# Substitutions in a minibinder against a bacterial four-helix bundle

The target is a bacterial four-helix bundle protein. Its binding site is mostly helical, with hydrophobic side chains set among charged and polar ones.

Target sequence: MNDYQKKLCDKMDVYVHGVYKVTKIFPKEETFGVTSQFRRSSLSVVLNYIEGYARGRLKSRLHFLEISFASLQESKYLLKFSFEEKYLLEDNYQKLKSYSEEISAMLWKEIENISNHLKNFSN

The binder has 70 residues and meets the site with two helices and their connecting loop.

Starting binder sequence: SEEDEAMARYLRWFIRQLKRFRRRAKRVLKELEDEDGDGGEHADPKRLLRYIIKELNEMIAQHEEALAAL

In silico complex, binder last:
């Protein structure tokens, strides 16, 4: 991994651990609802990013990065929903939100770079 | 009850999704282990995959326990 990718993975790692930390205190009624979906979507961000990294073909890598990005948007929605339901406090919300926004921007930049590269060579 | 049956169907479906997710994570981990040999170029991705697999094991076990209790 280059330095950009290592930074992105480190941010994803912090984000996933943060999601697990805040969801430990979610209401028991959410154990198989919001808690499980929020945790699953956050793990999906990391798995799909790493799977894209492991792919040698740019189209395949782009595919997995797009799934990673979509999973992140799902987790961002669940984060906002959980805050609105008062499952977590504002400082934890703002910290995770900030990480999610940084990850989103970095993922999008990587997706744009690959997409532009593919357009230039497929035509 | 109808609610218990609906919850059981949901838990079975979600456990299947988690198990598929875990299989993917294990496959990618094996691919990276095969590429590195003893080298460490993929050390951080492999560490994260091991963490993901650990968390999926725990989530699967939790949901399987809930299913068995219905």
């Amino acid at each position: 991994m280059n330095d950009y990718q290592k930074k992105l993975c480190d941010k994803m790692d912090v984000y996933v651990h943060g999601v697990y930390k805040v969801t430990k205190i979610f209401p028991k009624e959410e154990t198989f609802g919001v808690t499980s979906q929020f945790r699953r979507s956050s793990l999906s961000v990391v798995l799909n990013y790493i799977e894209g990294y492991a792919r040698g073909r740019l189209k395949s890598r782009l595919h997995f990065l797009e799934i990673s990005f979509a999973s992140l948007q799902e987790s961002k929605y669940l984060l906002k929903f959980s805050f609105e339901e008062k499952y977590l406090l504002e400082d934890n919300y703002q910290k995770l939100k900030s990480y999610s926004e940084e990850i989103s921007a970095m993922l999008w930049k990587e997706i744009e770079n690959i997409s532009n590269h593919l357009k230039n060579f497929s035509n | 009850s109808e609610e218990d049956e609906a919850m059981a169907r949901y838990l079975r479906w979600f456990i299947r999704q988690l198990k598929r997710f875990r299989r993917r994570a294990k496959r990618v981990l094996k691919e990276l282990e095969d590429e590195d040999g003893d080298g460490g170029e993929h050390a951080d991705p492999k560490r994260l995959l091991r963490y993901i697999i650990k968390e999926l094991n725990e989530m699967i076990a939790q949901h399987e326990e809930a299913l068995a209790a219905l």

All structures and outcomes here are computational predictions, untested by experiment. Each design is built from and compared with the reference, meaning the best design so far, and its substitutions carry forward only if it ranks higher.

## Asp44 to Leu

Changing binder Asp44 to Leu ranks higher and gives a new reference. Near the start of helix 2, the aspartate only grazes target Lys6, whereas leucine rests against both Lys6 and Cys9. The added nonpolar contact probably accounts for the gain.

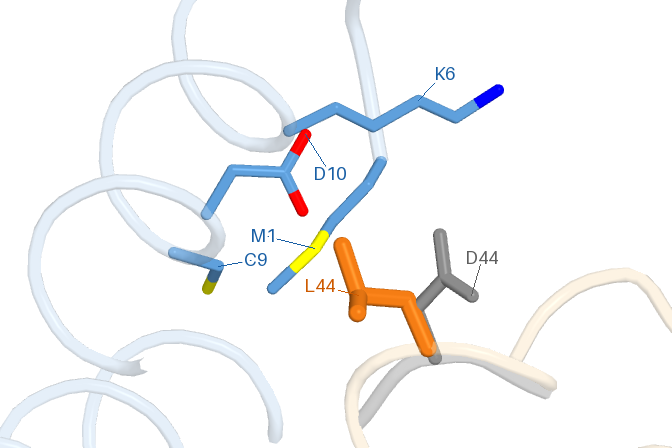
Asp44 to Leu, with the old side chain gray, the new one orange, and target Met1, Lys6, Cys9 and Asp10 blue. Here and below, any dashes link polar atoms that lie close in one sampled model; the text follows the consensus of the predictions, so the two can differ.

## Leu48 to Phe

With Leu48 to Phe, one turn along helix 2, the design ranks far lower. Leucine fits among target Cys9, Asp13, Val46 and Ile50. The ring loses Val46, and binder Leu44 loses its contact with target Cys9, suggesting that phenylalanine is the wrong size or shape for this space.

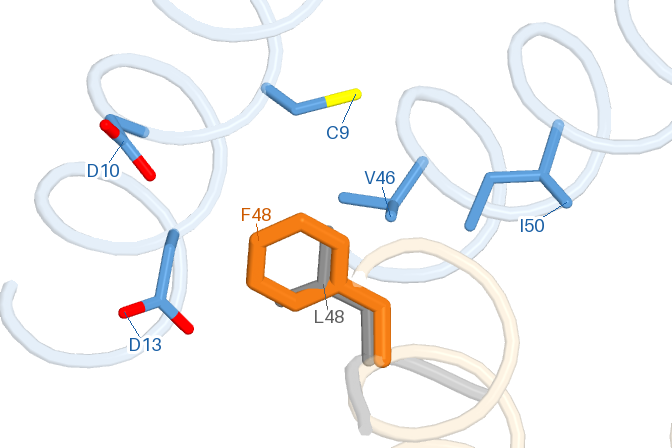
Leu48 to Phe among target Cys9, Asp13, Val46 and Ile50.

## Gln62 to Leu

Gln62 to Leu ranks higher and is carried forward. Both side chains lie against target Phe32 from the far end of helix 2. The partner is unchanged, but a hydrocarbon side chain probably suits that aromatic ring better than an amide does.

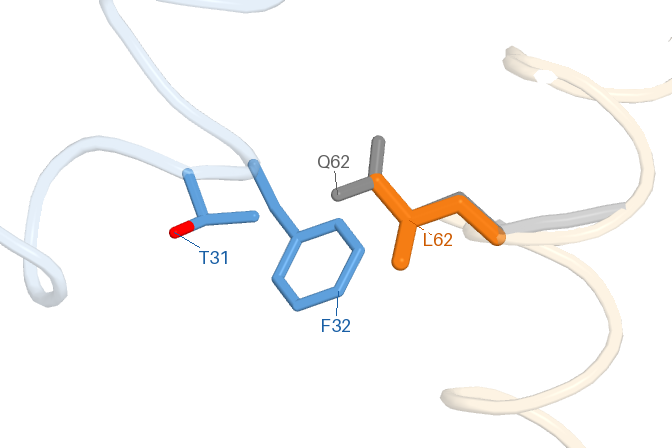
Gln62 to Leu beside target Thr31 and Phe32.

## Arg24 to Gln

On helix 1, Arg24 to Gln leaves the ranking about the same, so the reference keeps arginine. Glutamine preserves the contact with target Leu47 and the hydrogen bond to Asn48, and trades the salt bridge with Glu51 for a hydrogen bond. Binder Met59 also loses touch with target Arg40. The charge at position 24 appears dispensable.

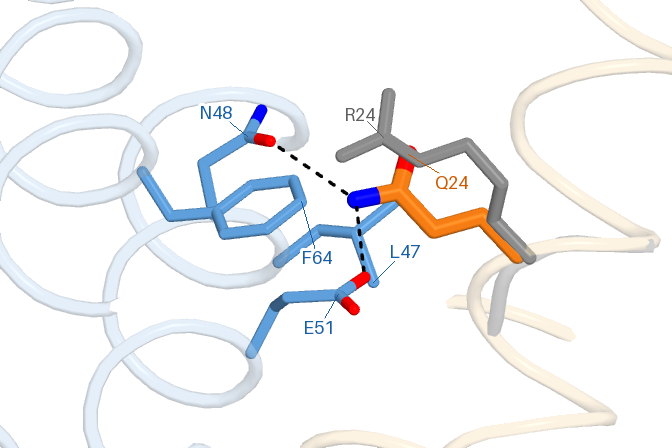
Arg24 to Gln with target Leu47, Asn48 and Glu51.

## Phe21 to Asp, Arg24 to Gln and Glu55 to Arg

Together, Phe21 to Asp, Arg24 to Gln and Glu55 to Arg rank higher, and all three enter the reference. On helix 1, position 21 gives up packing against target Leu43, Ser44 and Leu47 for a salt bridge with Arg40. Binder Gln24 behaves as before, and binder Arg55 lies against target Tyr20 and Leu43, as the glutamate does.

Elsewhere, binder Gln17 and Leu18 now reach target Arg40, binder Met59 gains target Ser36, and binder Ala25 eases away from target Leu47. Since Gln24 alone makes little difference, the new arrangement around Arg40 is a plausible cause, but this design cannot separate the substitutions.

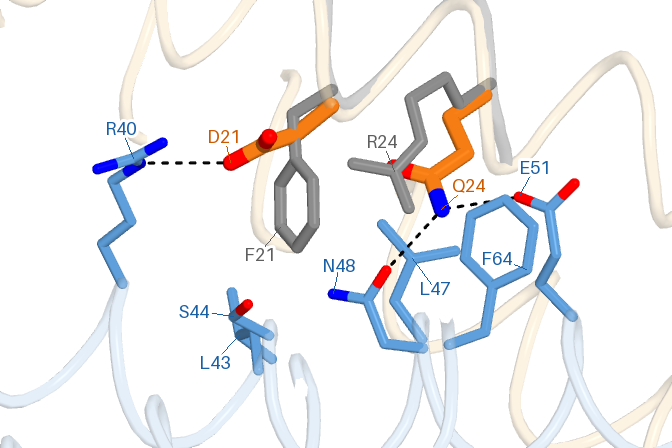
Arg24 to Gln and Phe21 to Asp, with target Arg40, Leu43, Ser44, Leu47, Asn48 and Glu51.

## Tyr10 to Arg, Leu32 to Asp and Leu44 to Ser

The design combining Tyr10 to Arg, Leu32 to Asp and Leu44 to Ser ranks lower. None of the new side chains holds a lasting contact. Gone are Tyr10's hydrogen bond to target Gln37, Leu32's light touch on target Ile50, Tyr53 and Ala54, and Leu44's packing against target Lys6 and Cys9.

In the binder's loop, His42 shifts from target Tyr53 to Lys6 and Asp10, and binder Glu31 loses its salt bridge with target Arg55. Any of these changes could contribute.

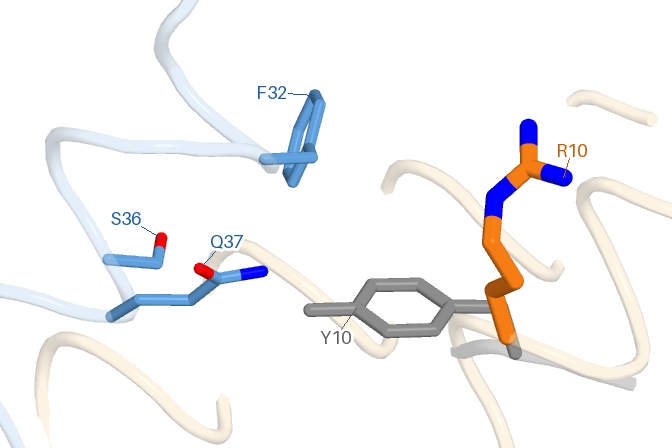
Tyr10 to Arg near target Phe32, Ser36 and Gln37.

## Arg55 to Asn

Binder Arg55 to Asn ranks about level with the reference. The shorter side chain on helix 2 still meets target Tyr20 but no longer reaches Leu43, so neither that contact nor the positive charge seems essential.

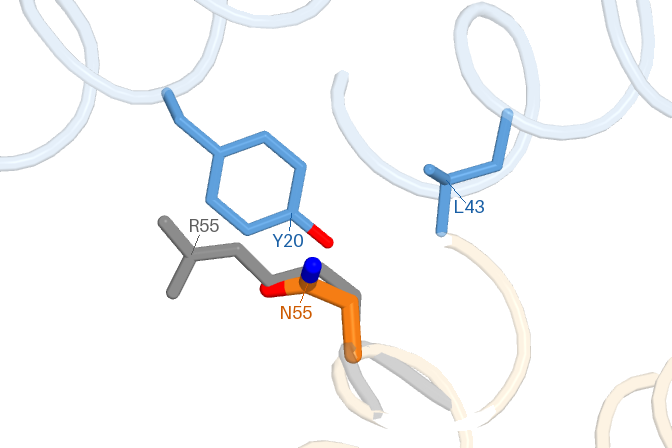
Binder Arg55 to Asn beside target Tyr20 and Leu43.

## His63 to Glu

The ranking is essentially unchanged by His63 to Glu. Either residue, late in helix 2, leans on target Phe32, and the contact apparently does not require a ring from the binder.

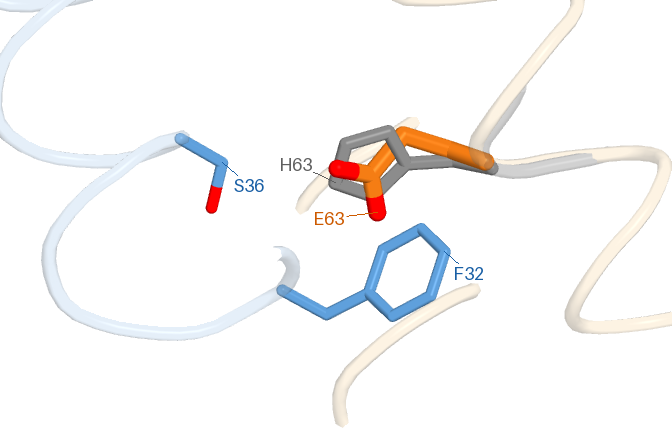
His63 to Glu with target Phe32 and Ser36.

## Tyr10 to Leu, Phe14 to Leu and His63 to Trp

Tyr10 to Leu, Phe14 to Leu and His63 to Trp rank lower as a set. Neither leucine keeps a stable hold on the target, so helix 1 loses the tyrosine's hydrogen bond to target Gln37 and the phenylalanine's contacts with Ser36, Gln37 and Arg40. Binder Leu11 and Gln17 also part from target Phe32 and Arg40, respectively.

Tryptophan keeps target Phe32 and adds Ser36. The losses along helix 1 look the likelier cause, though no substitution is isolated.

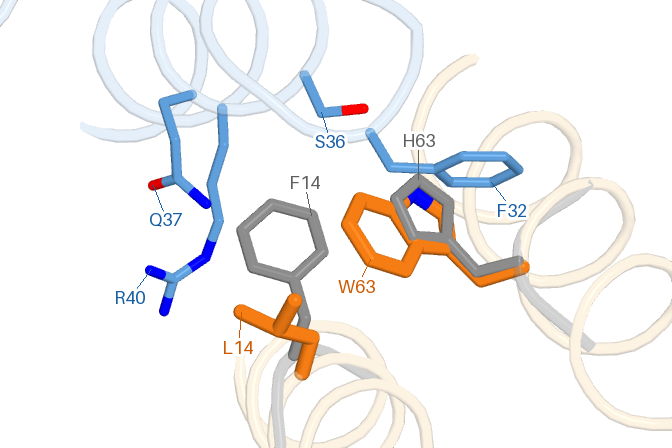
His63 to Trp and Phe14 to Leu, with target Phe32, Ser36, Gln37 and Arg40.

## Leu18 to Ser

Leu18 to Ser makes no real difference to the ranking. Leucine on helix 1 lies against target Arg40, which serine only brushes. Binder Phe14 and Met59 lose target Gln37 and Ser36, respectively, while binder Asp21 gains target Leu47 and binder His63 hydrogen-bonds to Ser36. These shifts may offset one another.

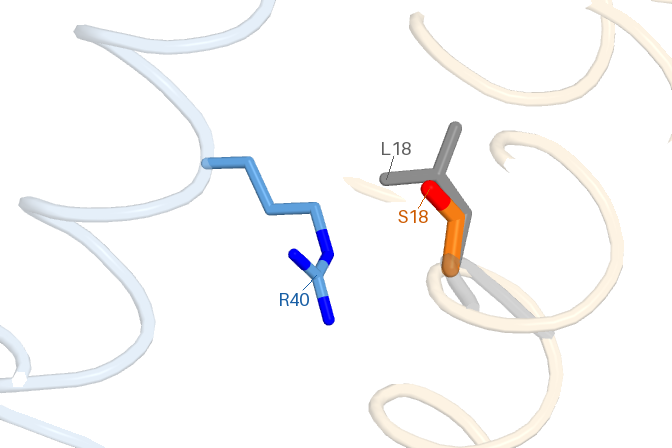
Leu18 to Ser next to target Arg40.

## Arg55 to Lys

With binder Arg55 to Lys, the design ranks about the same. Lysine retains the charge and the contacts with target Tyr20 and Leu43. Binder Arg20 comes close to the similarly charged target Arg40, at no evident cost.

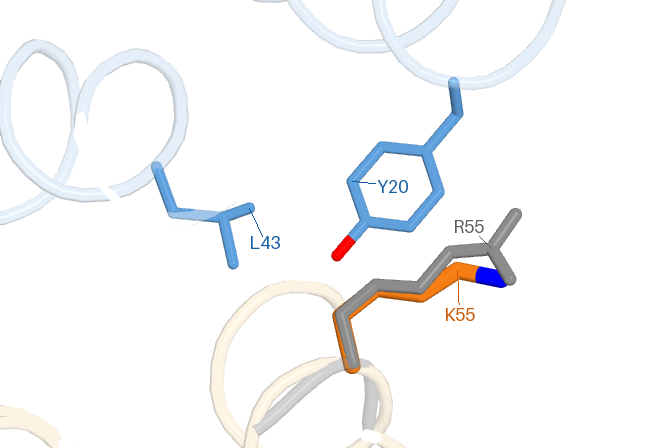
Binder Arg55 to Lys beside target Tyr20 and Leu43.

## Leu49 to Tyr, Met59 to Asn and His63 to Tyr

Combining Leu49 to Tyr, Met59 to Asn and His63 to Tyr ranks far lower. In the reference, these helix 2 positions meet target Ile50, the Ser36/Arg39/Arg40 patch and Phe32, respectively. The altered binder cannot be placed reliably on the target, so there are no new contacts to interpret. Crowding by tyrosine at position 49 is one untested possibility.

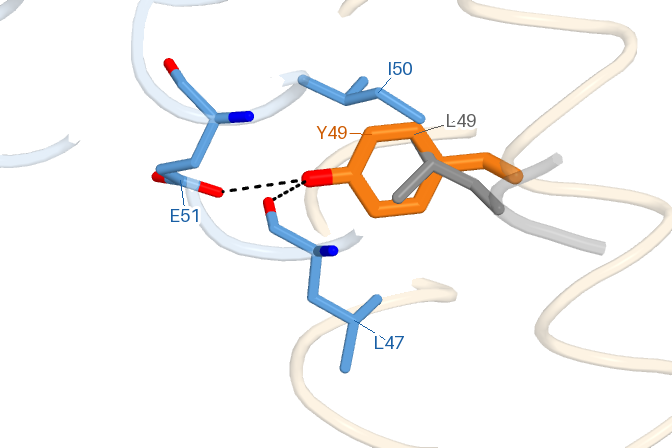
Leu49 to Tyr with target Leu47, Ile50 and Glu51.

## Gln17 to Met

Gln17 to Met ranks on a par with the reference. Both side chains extend from helix 1 to rest on target Arg40, which suggests that the contact does not depend on the amide.

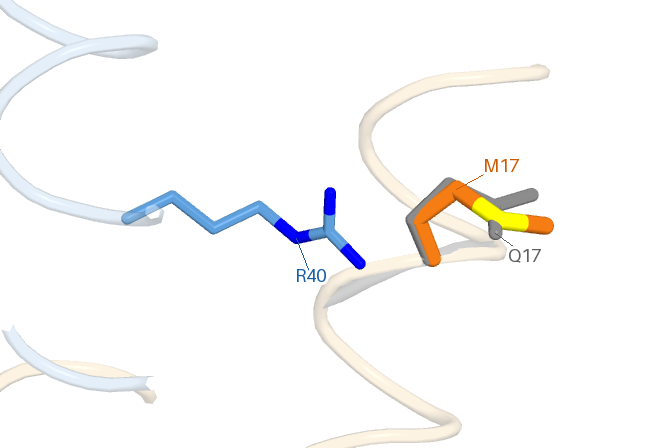
Gln17 to Met next to target Arg40.

## Ala25 to Lys

Changing Ala25 to Lys sends the design far lower in the ranking. Alanine on helix 1 scarcely reaches target Leu47, while lysine lies against it and forms a salt bridge with Glu51. However, binder Gln24 loses target Leu47 and Asn48, and binder Phe14 loses target Gln37. The long side chain probably disturbs the seating of helix 1, at a cost its new contacts do not repay.

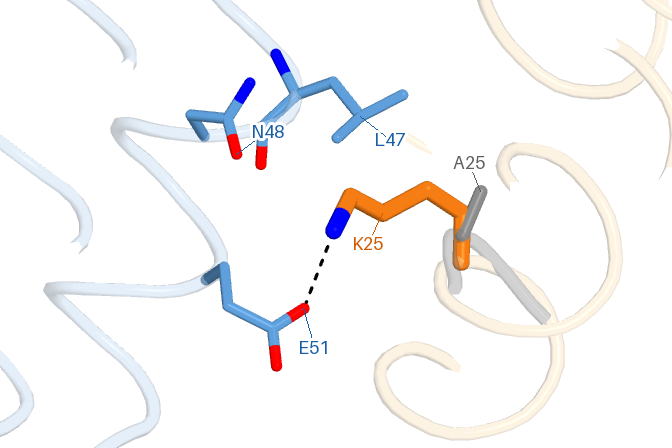
Ala25 to Lys with target Leu47, Asn48 and Glu51.

## Met59 to Asp

The ranking holds about steady with Met59 to Asp. Methionine on helix 2 spans target Ser36, Arg39 and Arg40, whereas aspartate hydrogen-bonds to target Tyr20. The polar interaction may compensate for the lost packing.

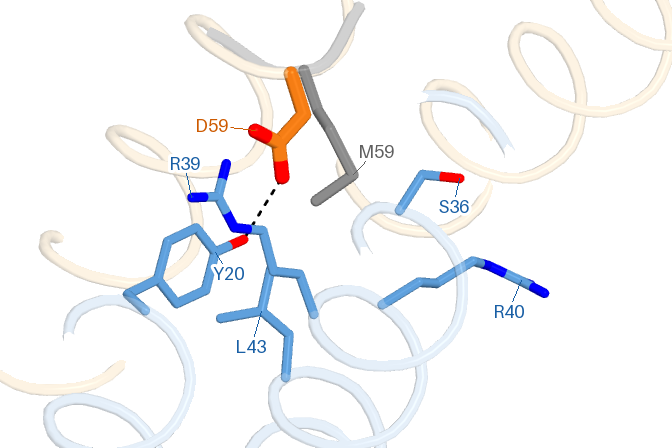
Met59 to Asp among target Tyr20, Ser36, Arg39 and Arg40.

## Leu18 to Phe, Leu32 to Tyr and Ile52 to Phe

A design with Leu18 to Phe, Leu32 to Tyr and Ile52 to Phe ranks far lower. Binder Phe18 keeps target Arg40, and binder Tyr32 adds hydrogen bonds to the backbone of target Ile50, Tyr53 and Ala54. On helix 2, position 52 keeps target Val46 but exchanges Leu47 for Leu43.

Despite other added contacts, binder Phe14 loses target Arg40 and binder His42 loses target Tyr53. The larger rings may distort the fit, though the effect cannot be assigned to any one of them.

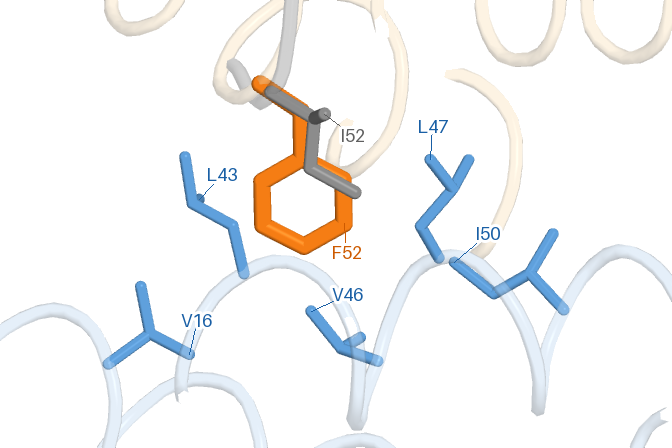
Ile52 to Phe among target Val16, Leu43, Val46, Leu47 and Ile50.

## The final design

The best design carries Phe21 to Asp, Arg24 to Gln, Asp44 to Leu, Glu55 to Arg and Gln62 to Leu. It ranks far higher than the start, and its interface is predicted with confidence.

Final binder sequence: SEEDEAMARYLRWFIRQLKRDRRQAKRVLKELEDEDGDGGEHALPKRLLRYIIKRLNEMIALHEEALAAL

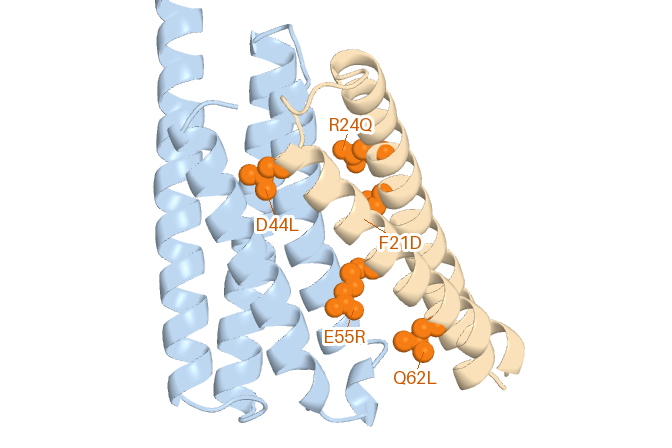
The final complex, with the target pale blue, the binder pale orange and side chains that differ from the start as orange spheres.

## What this target wants from a binder

The predictions favor an aliphatic face on helix 2. Binder Pro45, Leu48, Leu49, Ile52 and Leu56 cover the strip formed by target Leu43, Val46, Leu47 and Ile50. Leucine improves the ranking at either end: at position 44 against target Lys6 and Cys9, and at 62 against target Phe32.

On helix 1, the favored arrangement sets binder Tyr10 and Phe14 against the region around target Gln37, an aspartate at 21 opposite target Arg40, and a hydrogen-bonding side chain at 24 beside target Asn48 and Glu51. The evidence for positions 10, 14 and 21 comes only from combined substitutions. Binder positions 17, 18, 55, 59 and 63 tolerate the single substitutions tried.

The predictions most clearly disfavor added bulk at two binder positions: phenylalanine for Leu48 and lysine for the small Ala25. Aromatic rings at 49 and 52 are also suspect, though tested only in combination. A new salt bridge or hydrogen bond may not pay if neighboring residues lose their contacts.